# Mutating a nanobody against an ANTAR domain protein

The target is an ANTAR domain-containing protein from Acuticoccus, possibly just one domain of it. The site is a helical surface with both charged and hydrophobic side chains.

Target sequence: MADAGPGRAALDRLTGPLENVAALLCFVAGDGWDEARADVIVRLHQVGNRRDVADAIRTAERTVRAEIDAATAIDHLADKLRRRLDGAERACITDMVSKVAYAGSNSSTRASRAVARLLKG

Starting nanobody: QVQLVESGGGLVQAGGSLRLSCAASGRYFSYLNVAWFRQAPGKEREFVAAVEDDDDTHYADSVKGRFTISRDNAKNTVFLQMNSLKPEDTAVYYCAATLLDLDSFSEEEFDYWGQGTQVTVSS

Folding the sequences together gives this model.
């Protein structure tokens, strides 16, 4: 039987939009996450209450540690957000993704990948 | 990044008072939840007091009524006023902070830590 593996199962447990946004930003930032983390948290407080943001960030950090392939995770999370959010919400998330693009060594490539998925069709 | 620097520790006689300061550098002080922890020799680090970004305060039972935590956003500083000190209050006191809402007062909730300041209460 084909199994999605432990990494895909971790992604599937991310049910709320805020959790999915936090995870996406964490994967995009990659090795730059420690540098971007404070700015991301403060921006997420503008779109979610403090308890939900805390839960989302802690869950995202656990998810990234589960050794999930970053490109696979980014595709999954961005597609999920595109399908669930309207154009204004997707533009807001695209802006957040763009702002972490400078954080780490692969962040620019990962950000481009995420944005392409968020803005698809 | 947030950096924390404690000051105000020292030697004091039982029954005395001491005021600790935790100066925060960097952006976002008004978003921080800040706590004091302490660690006596041979013991685990324990929660002492916290002040949240909305100024709500919390205290360990062992210090209620004797210690007061407060924040001054203009100075980017959190204070711990310690009154009626006892020899069992002797410890290294650590300032800790997080930008995230708190689920508990365990050490794991806090992302940024100071180096600690020694408080010694002689009998």
């Amino acid at each position: 039987m084909a199994d999605a593996g432990p990494g895909r199962a971790a992604l599937d447990r991310l049910t709320g939009p805020l959790e999915n946004v936090a995870a996406l930003l964490c994967f995009v930032a990659g090795d730059g996450w420690d540098e971007a983390r404070a700015d991301v948290i403060v921006r997420l407080h503008q779109v979610g209450n403090r308890r939900d943001v805390a839960d989302a960030i802690r869950t995202a950090e656990r998810t990234v540690r589960a050794e999930i392939d970053a490109a696979t995770a980014i595709d999954h999370l961005a597609d999920k957000l595109r399908r669930r959010l309207d154009g204004a919400e997707r533009a807001c998330i695209t802006d957040m993704v763009s702002k972490v693009a400078y954080a780490g060594s692969n962040s620019s490539t990962r950000a481009s990948r995420a944005v392409a998925r968020l803005l698809k069709g | 990044q947030v950096q924390l620097v404690e000051s105000g520790g020292g030697l004091v006689q039982a029954g005395g008072s001491l005021r600790l300061s935790c100066a925060a550098s960097g952006r976002y002080f008004s978003y921080l939840n800040v706590a004091w922890f302490r660690q006596a020799p041979g013991k685990e680090r324990e929660f002492v007091a916290a002040v949240e970004d909305d100024d709500d305060t919390h205290y360990a039972d062992s210090v209620k009524g004797r210690f007061t935590i407060s924040r001054d956003n203009a100075k980017n500083t959190v204070f711990l006023q310690m009154n009626s000190l006892k020899p069992e209050d002797t410890a290294v006191y650590y300032c800790a902070a997080t930008l995230l809402d708190l689920d508990s007062f365990s050490e794991e909730e806090f992302d940024y830590w100071g180096q600690g300041t020694q408080v010694t209460v002689s009998s």

Every structure here is computed, and every binding outcome is inferred from those structures rather than measured. Numbering is sequential along each chain, not an antibody scheme. All mutations are in the nanobody. Each variant is built on and compared with the reference, the best design up to that point.

## 1. L99S, L100V and Y112F

Problem: In CDR3, Leu99 lies against target Ala38 and Ile41, and its backbone hydrogen-bonds to target Arg50. Leu100 contacts target Ile41, Ala54, Ile57 and Arg58, while Tyr112 grazes target Arg37 and Ala38. Is predicted binding impaired by L99S, L100V and Y112F together?

Solution: Yes, severely, and no reliable binding pose emerges. Shrinking both leucines may leave hydrophobic surface uncovered, though no mutation is tested alone.

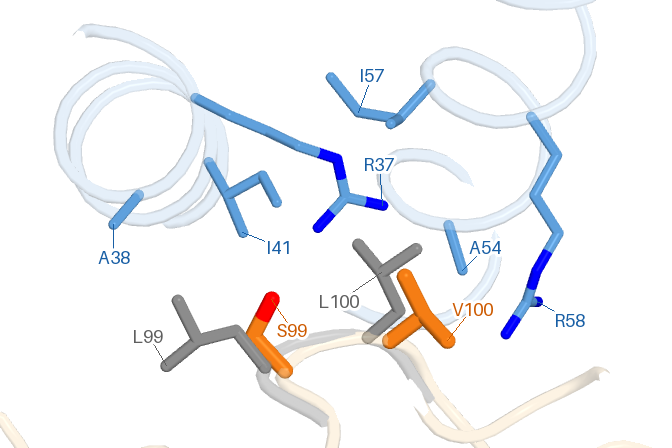
L99S and L100V overlaid on the earlier pose near target Ile41 and Ile57, with old side chains gray, new ones orange and target residues blue. These views use one predicted model apiece and draw its polar contacts as dashes; the text follows the consensus of the predictions, so the two can differ.

## 2. Y28F, Y31W and D53E

Problem: In CDR1, Tyr28 rests against target Ala38, Asp39 and Val42 and hydrogen-bonds to that aspartate. Tyr31 touches target Val42, and its backbone bonds to target Arg50, which also forms a salt bridge with Asp53 in CDR2. Where does the Y28F, Y31W, D53E variant land relative to the reference?

Solution: Far below it in predicted binding, with its placement uncertain. Phenylalanine lacks tyrosine's hydrogen-bonding hydroxyl, but either enlarged side chain could also contribute.

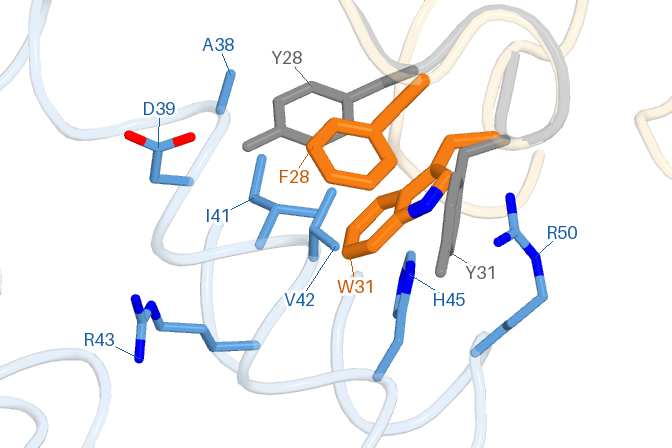
Y31W and Y28F overlaid on the earlier pose near target Asp39, Val42 and His45.

## 3. Y28H and L100Q

Problem: Tyr28 bonds to target Asp39, and Leu100 covers target Ile41 and Ile57. Would the Y28H, L100Q variant be expected to bind less well than the reference?

Solution: Yes, much less well, with no dependable pose. Histidine has a shorter reach than tyrosine, and glutamine brings a polar amide to a hydrophobic patch. Either could be responsible.

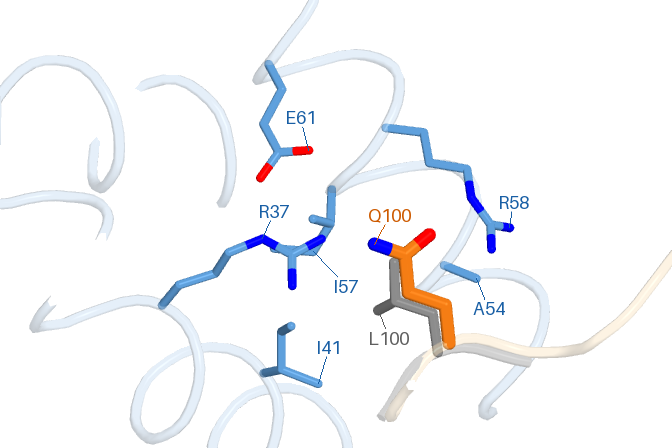
L100Q overlaid on the earlier pose near target Ile41, Ile57 and Arg58.

## 4. Y28D

Problem: Tyr28 spans target Ala38, Asp39 and Val42. Is predicted binding impaired by Y28D?

Solution: Yes, greatly. This mutation alone leaves the complex unresolved, probably because it removes the ring and puts a negative charge near target Asp39.

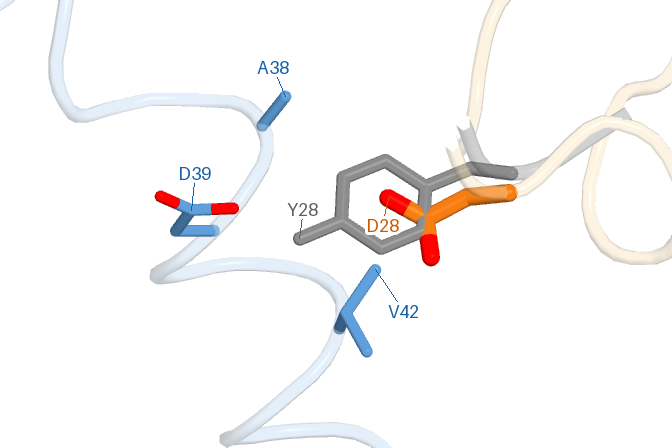
Y28D beside target Ala38, Asp39 and Val42.

## 5. L99W and L100Q

Problem: Leu99 and Leu100 both contact target Ile41. Where does the L99W, L100Q variant land relative to the reference?

Solution: Its predicted binding falls far below, and no convincing pose appears. Tryptophan may crowd the helix, while glutamine is a poor partner for isoleucine.

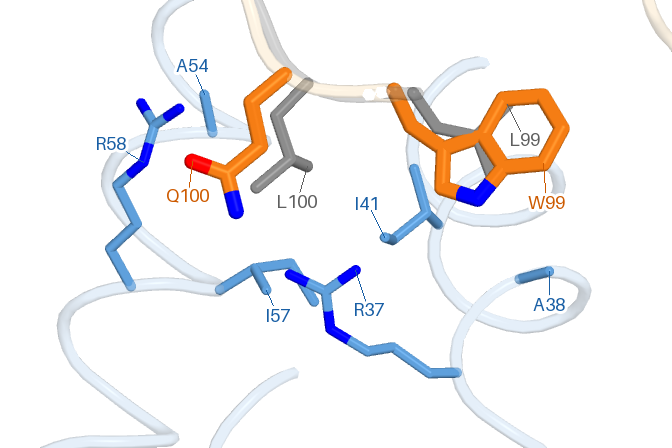
L99W and L100Q overlaid on the earlier pose near target Ala38, Ile41 and Ile57.

## 6. Y28V and D103W

Problem: Tyr28 bonds to target Asp39. In CDR3, Asp103 pairs with target Arg58 but sits near the like-charged target Asp55. Would the Y28V, D103W variant be expected to bind less well than the reference?

Solution: Yes, far less well, without a trustworthy pose. Any relief from repulsion seems outweighed by losing the tyrosine, the salt bridge or both.

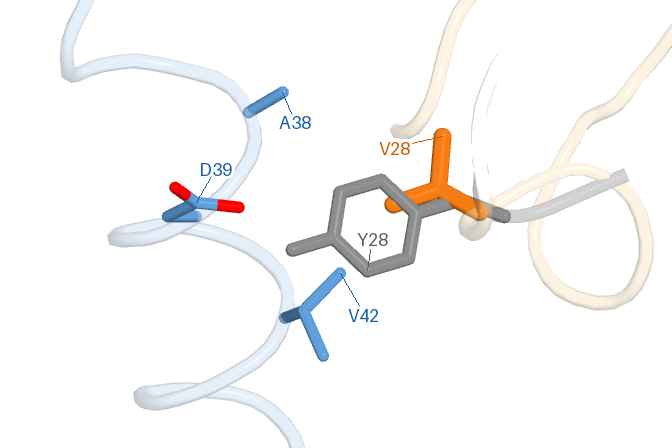
Y28V beside target Ala38, Asp39 and Val42.

## 7. Y28W and Y31A

Problem: Tyr28 and Tyr31 both touch target Val42. Is predicted binding impaired by Y28W with Y31A?

Solution: Yes, heavily, and the nanobody's position is uncertain. Tryptophan is aromatic but may not reproduce Tyr28's bond to target Asp39. Alanine's share cannot be separated out.

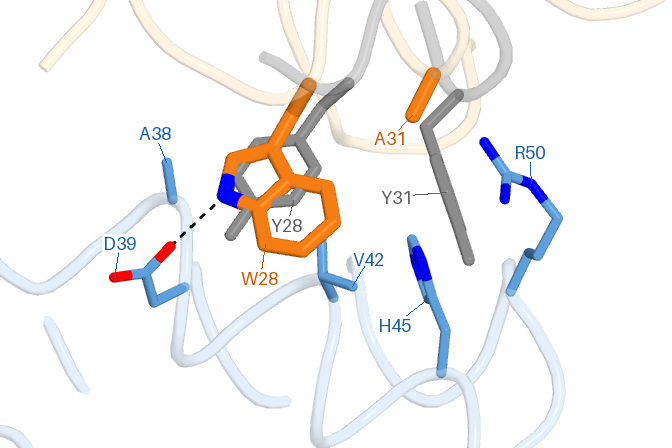
Y28W and Y31A near target Asp39, Val42 and Arg50.

## 8. L99E and L100W

Problem: Leu99 meets target Ala38 and Ile41, and Leu100 reaches target Ala54 and Ile57. Where does the L99E, L100W variant land relative to the reference?

Solution: Far below it in predicted binding, with no credible pose. Burying a carboxylate is costly, and tryptophan may be too bulky here.

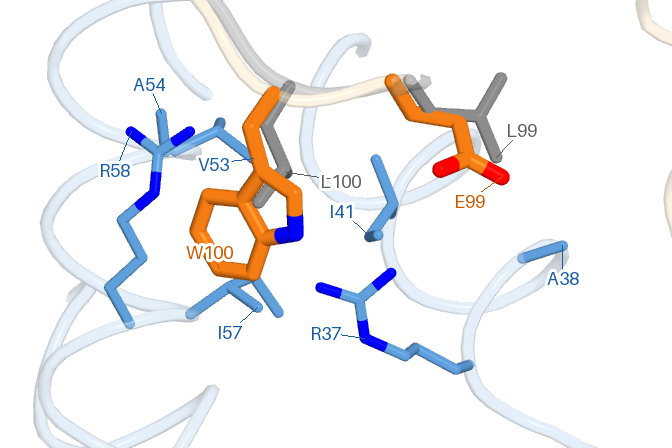
L100W and L99E overlaid on the earlier pose near target Ile41, Ala54 and Ile57.

## 9. Y31G and D101E

Problem: Tyr31 touches target Val42. In CDR3, Asp101 lies along target Arg50 and Arg51, with a backbone hydrogen bond to target Arg58. Would the Y31G, D101E variant be expected to bind less well than the reference?

Solution: No, it is predicted to bind better and becomes the reference. Gly31 gives up target Val42 but keeps the backbone bond to target Arg50. Glu101 retains aspartate's contacts and adds a salt bridge to that arginine. Its longer reach plausibly helps, although glycine may contribute too.

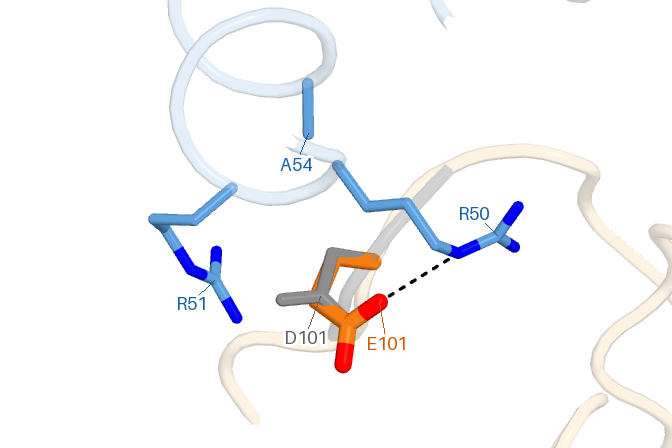
D101E beside target Arg50, Arg51 and Ala54.

## 10. Y28M and L100V

Problem: Tyr28 still bonds to target Asp39, and Leu100 covers target Ile41 and Ile57. Is predicted binding impaired by Y28M with L100V?

Solution: Yes, sharply, and no reliable pose remains. Hydrophobicity alone appears insufficient: methionine cannot replace the hydroxyl, and valine is shorter than leucine.

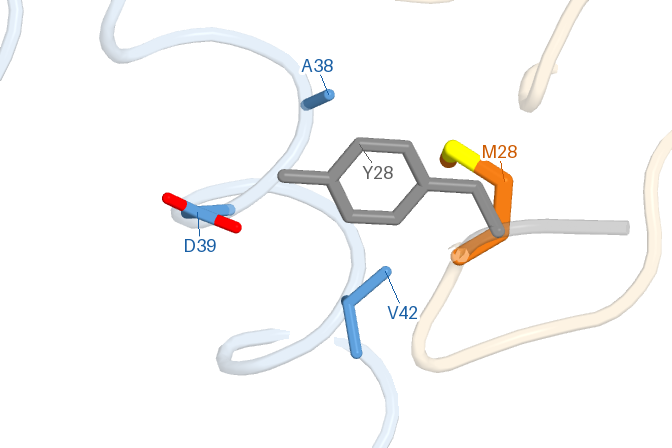
Y28M overlaid on the earlier pose near target Ala38, Asp39 and Val42.

## 11. G31W and D53E

Problem: Gly31 bonds to target Arg50 through its backbone, and Asp53 pairs with the same arginine. Where does the G31W, D53E variant land relative to the reference?

Solution: Far below it in predicted binding. Trp31 loses the backbone bond but touches target Val42 and His45, while Glu53 keeps the salt bridge and leans against target Arg50. These contacts do not explain so large a drop.

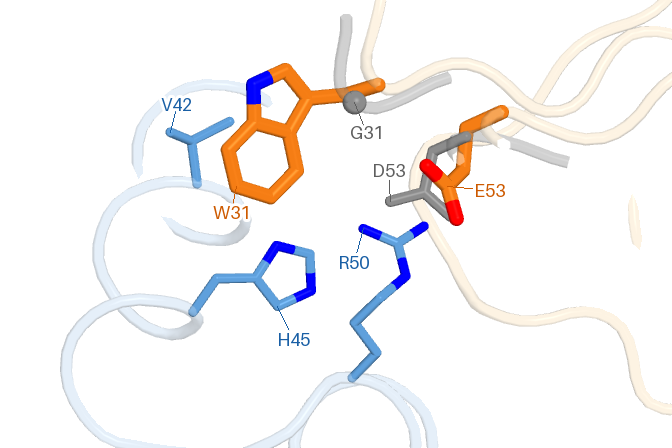
G31W and D53E near target Val42, His45 and Arg50.

## 12. G31K

Problem: Gly31 offers target Arg50 a backbone hydrogen bond. Would the G31K variant be expected to bind less well than the reference?

Solution: No, it is predicted to bind better and is carried forward. Lys31 trades that bond for contact with target Val42. Its flexible hydrocarbon stem may cover the valine without a ring's bulk.

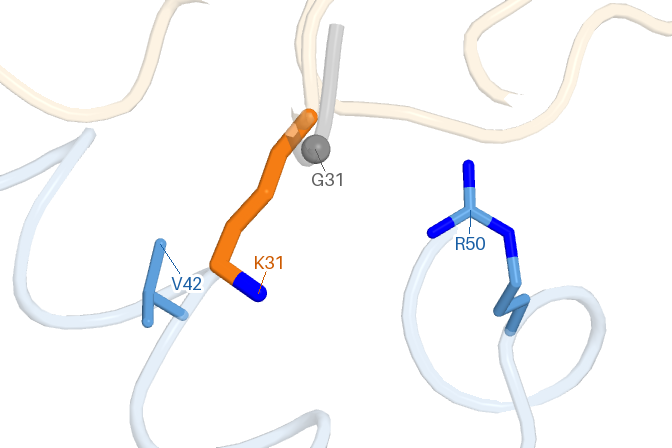
G31K beside target Val42 and Arg50.

## 13. Y28I and D103Y

Problem: Tyr28 spans target Ala38, Asp39 and Val42. Asp103 now pairs with target Arg51 and Arg58, still near target Asp55. Is predicted binding impaired by Y28I with D103Y?

Solution: Yes, badly. Ile28 only brushes target Ala38 and Val42. Tyr103 rests on target Arg51 and hydrogen-bonds to target Asp55, but forms no salt bridge. Nearby, Glu101 loses contact with target Arg51 and its backbone bond to target Arg58, and Leu102 loses its backbone bond to target Arg51. Both loops appear to loosen.

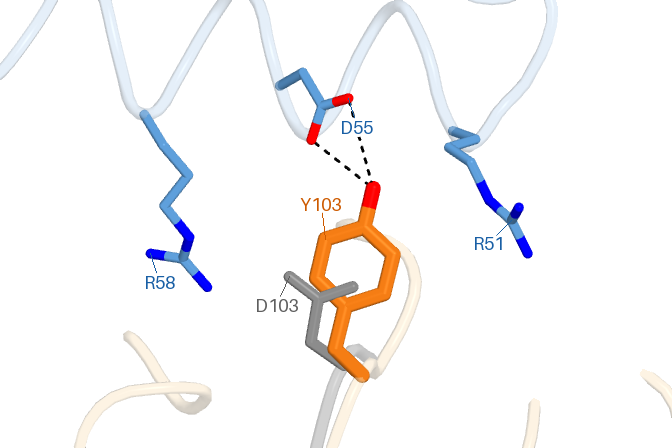
D103Y beside target Arg51, Asp55 and Arg58.

## 14. N33H, D55G and F105Y

Problem: In CDR1, Asn33 grazes target Arg50. The nanobody's own Asp55 (CDR2) and Phe105 (CDR3) make no consistent target contact. Where does the N33H, D55G, F105Y variant land relative to the reference?

Solution: Above it in predicted binding, making this the new reference. His33 hydrogen-bonds to target Arg50, and Asp103 no longer sits close to target Asp55. Gly55 and Tyr105 still lack steady contacts. The new bond and eased repulsion may both help, but no single mutation can be credited.

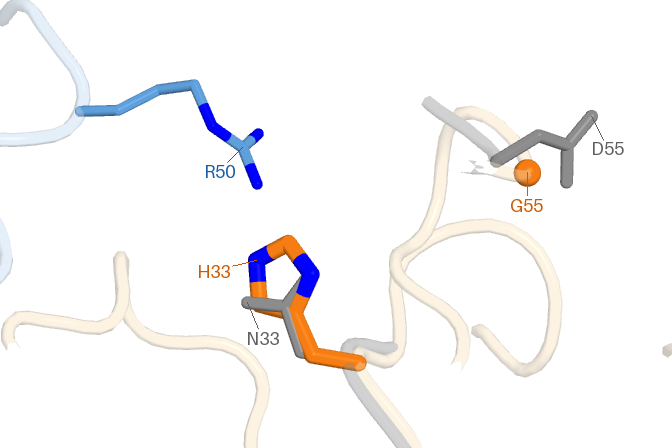
N33H and D55G shown with target Arg50.

## 15. L100G

Problem: Leu100 contacts target Ile41, Ala54, Ile57 and Arg58. Would the L100G variant be expected to bind less well than the reference?

Solution: Yes, less well. Contacts shift toward target Arg50, which now touches His33 and bonds to the backbones of Lys31, Thr98 and Gly100. Glu101 loses its salt bridge and backbone bond, and Leu102 its bond to target Arg51. The leucine probably both covers hydrophobic surface and positions the loop.

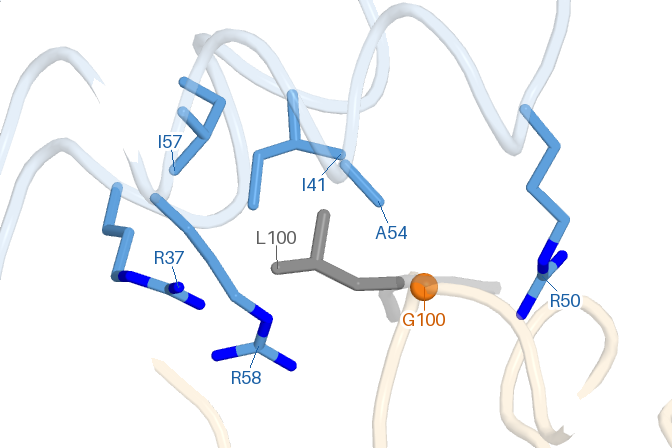
L100G near target Ile41, Arg50, Ile57 and Arg58.

## 16. D53I and L99R

Problem: Asp53 pairs with target Arg50, and Leu99 lies against target Ala38 and Ile41. Is predicted binding impaired by D53I with L99R?

Solution: Yes, severely, leaving no dependable pose. Isoleucine cannot form the salt bridge, and arginine brings positive charge to a hydrophobic spot near target arginines. Either may be costly.

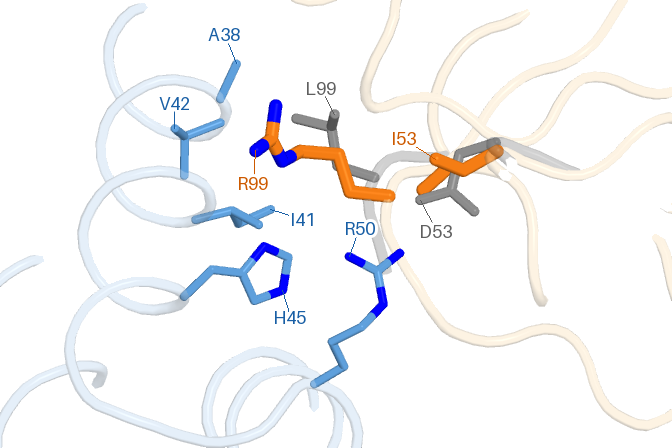
L99R and D53I overlaid on the earlier pose near target Ala38, Ile41 and Arg50.

## 17. L99I, L100F and Y112F

Problem: Leu99 and Leu100 share target Ile41, while Tyr112 skims target Arg37 and Ala38. Where does the L99I, L100F, Y112F variant land relative to the reference?

Solution: Far below it in predicted binding, with its placement unresolved. The leucines' replacements are hydrophobic, so shape may matter, though Y112F could contribute.

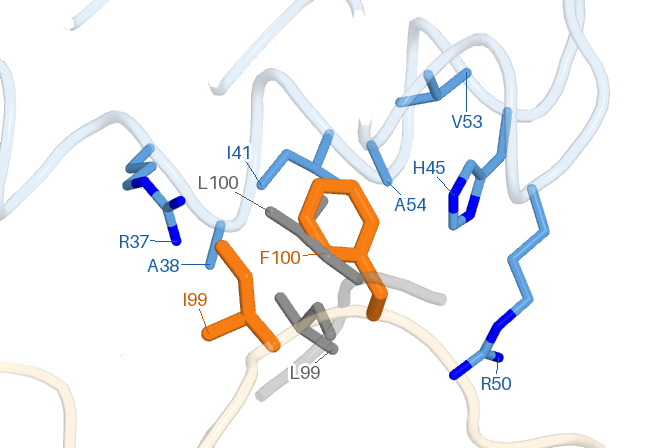
L100F and L99I near target Ala38, Ile41 and Ala54.

## What this target wants from a binder

The best design is variant 14, carrying Y31K (by way of glycine), N33H, D55G, D101E and F105Y. Its predicted binding is far better than the starting nanobody's, and its modelled interface is moderately confident.

Final nanobody: QVQLVESGGGLVQAGGSLRLSCAASGRYFSKLHVAWFRQAPGKEREFVAAVEDDGDTHYADSVKGRFTISRDNAKNTVFLQMNSLKPEDTAVYYCAATLLELDSYSEEEFDYWGQGTQVTVSS

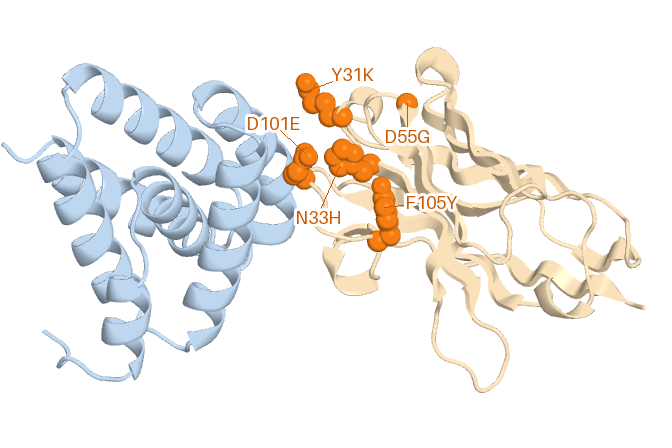
The final complex, with the target pale blue, the nanobody pale orange and side chains that differ from the start as orange spheres.

The predictions favor tyrosine at nanobody position 28, covering target Ala38 and Val42 while bonding to target Asp39, and leucines at 99 and 100 around target Ile41. Every variant altering these fares worse, though only Y28D and L100G are tested alone.

Around this core, they favor polar partners for the target's arginines: His33, Asp53 and Glu101 for Arg50, Asp103 for Arg51, and the unvaried Glu109 and Asp111 for Arg58 and Arg37. Nanobody Arg27, also unvaried, pairs with target Asp39. At position 31, lysine against target Val42 is preferred to glycine.

The predictions argue against negative charge at 28, against shrinking, enlarging or adding polarity to the leucines, and, more tentatively, against pairing Trp31 with Glu53 or trading interface aspartates for bulky uncharged side chains.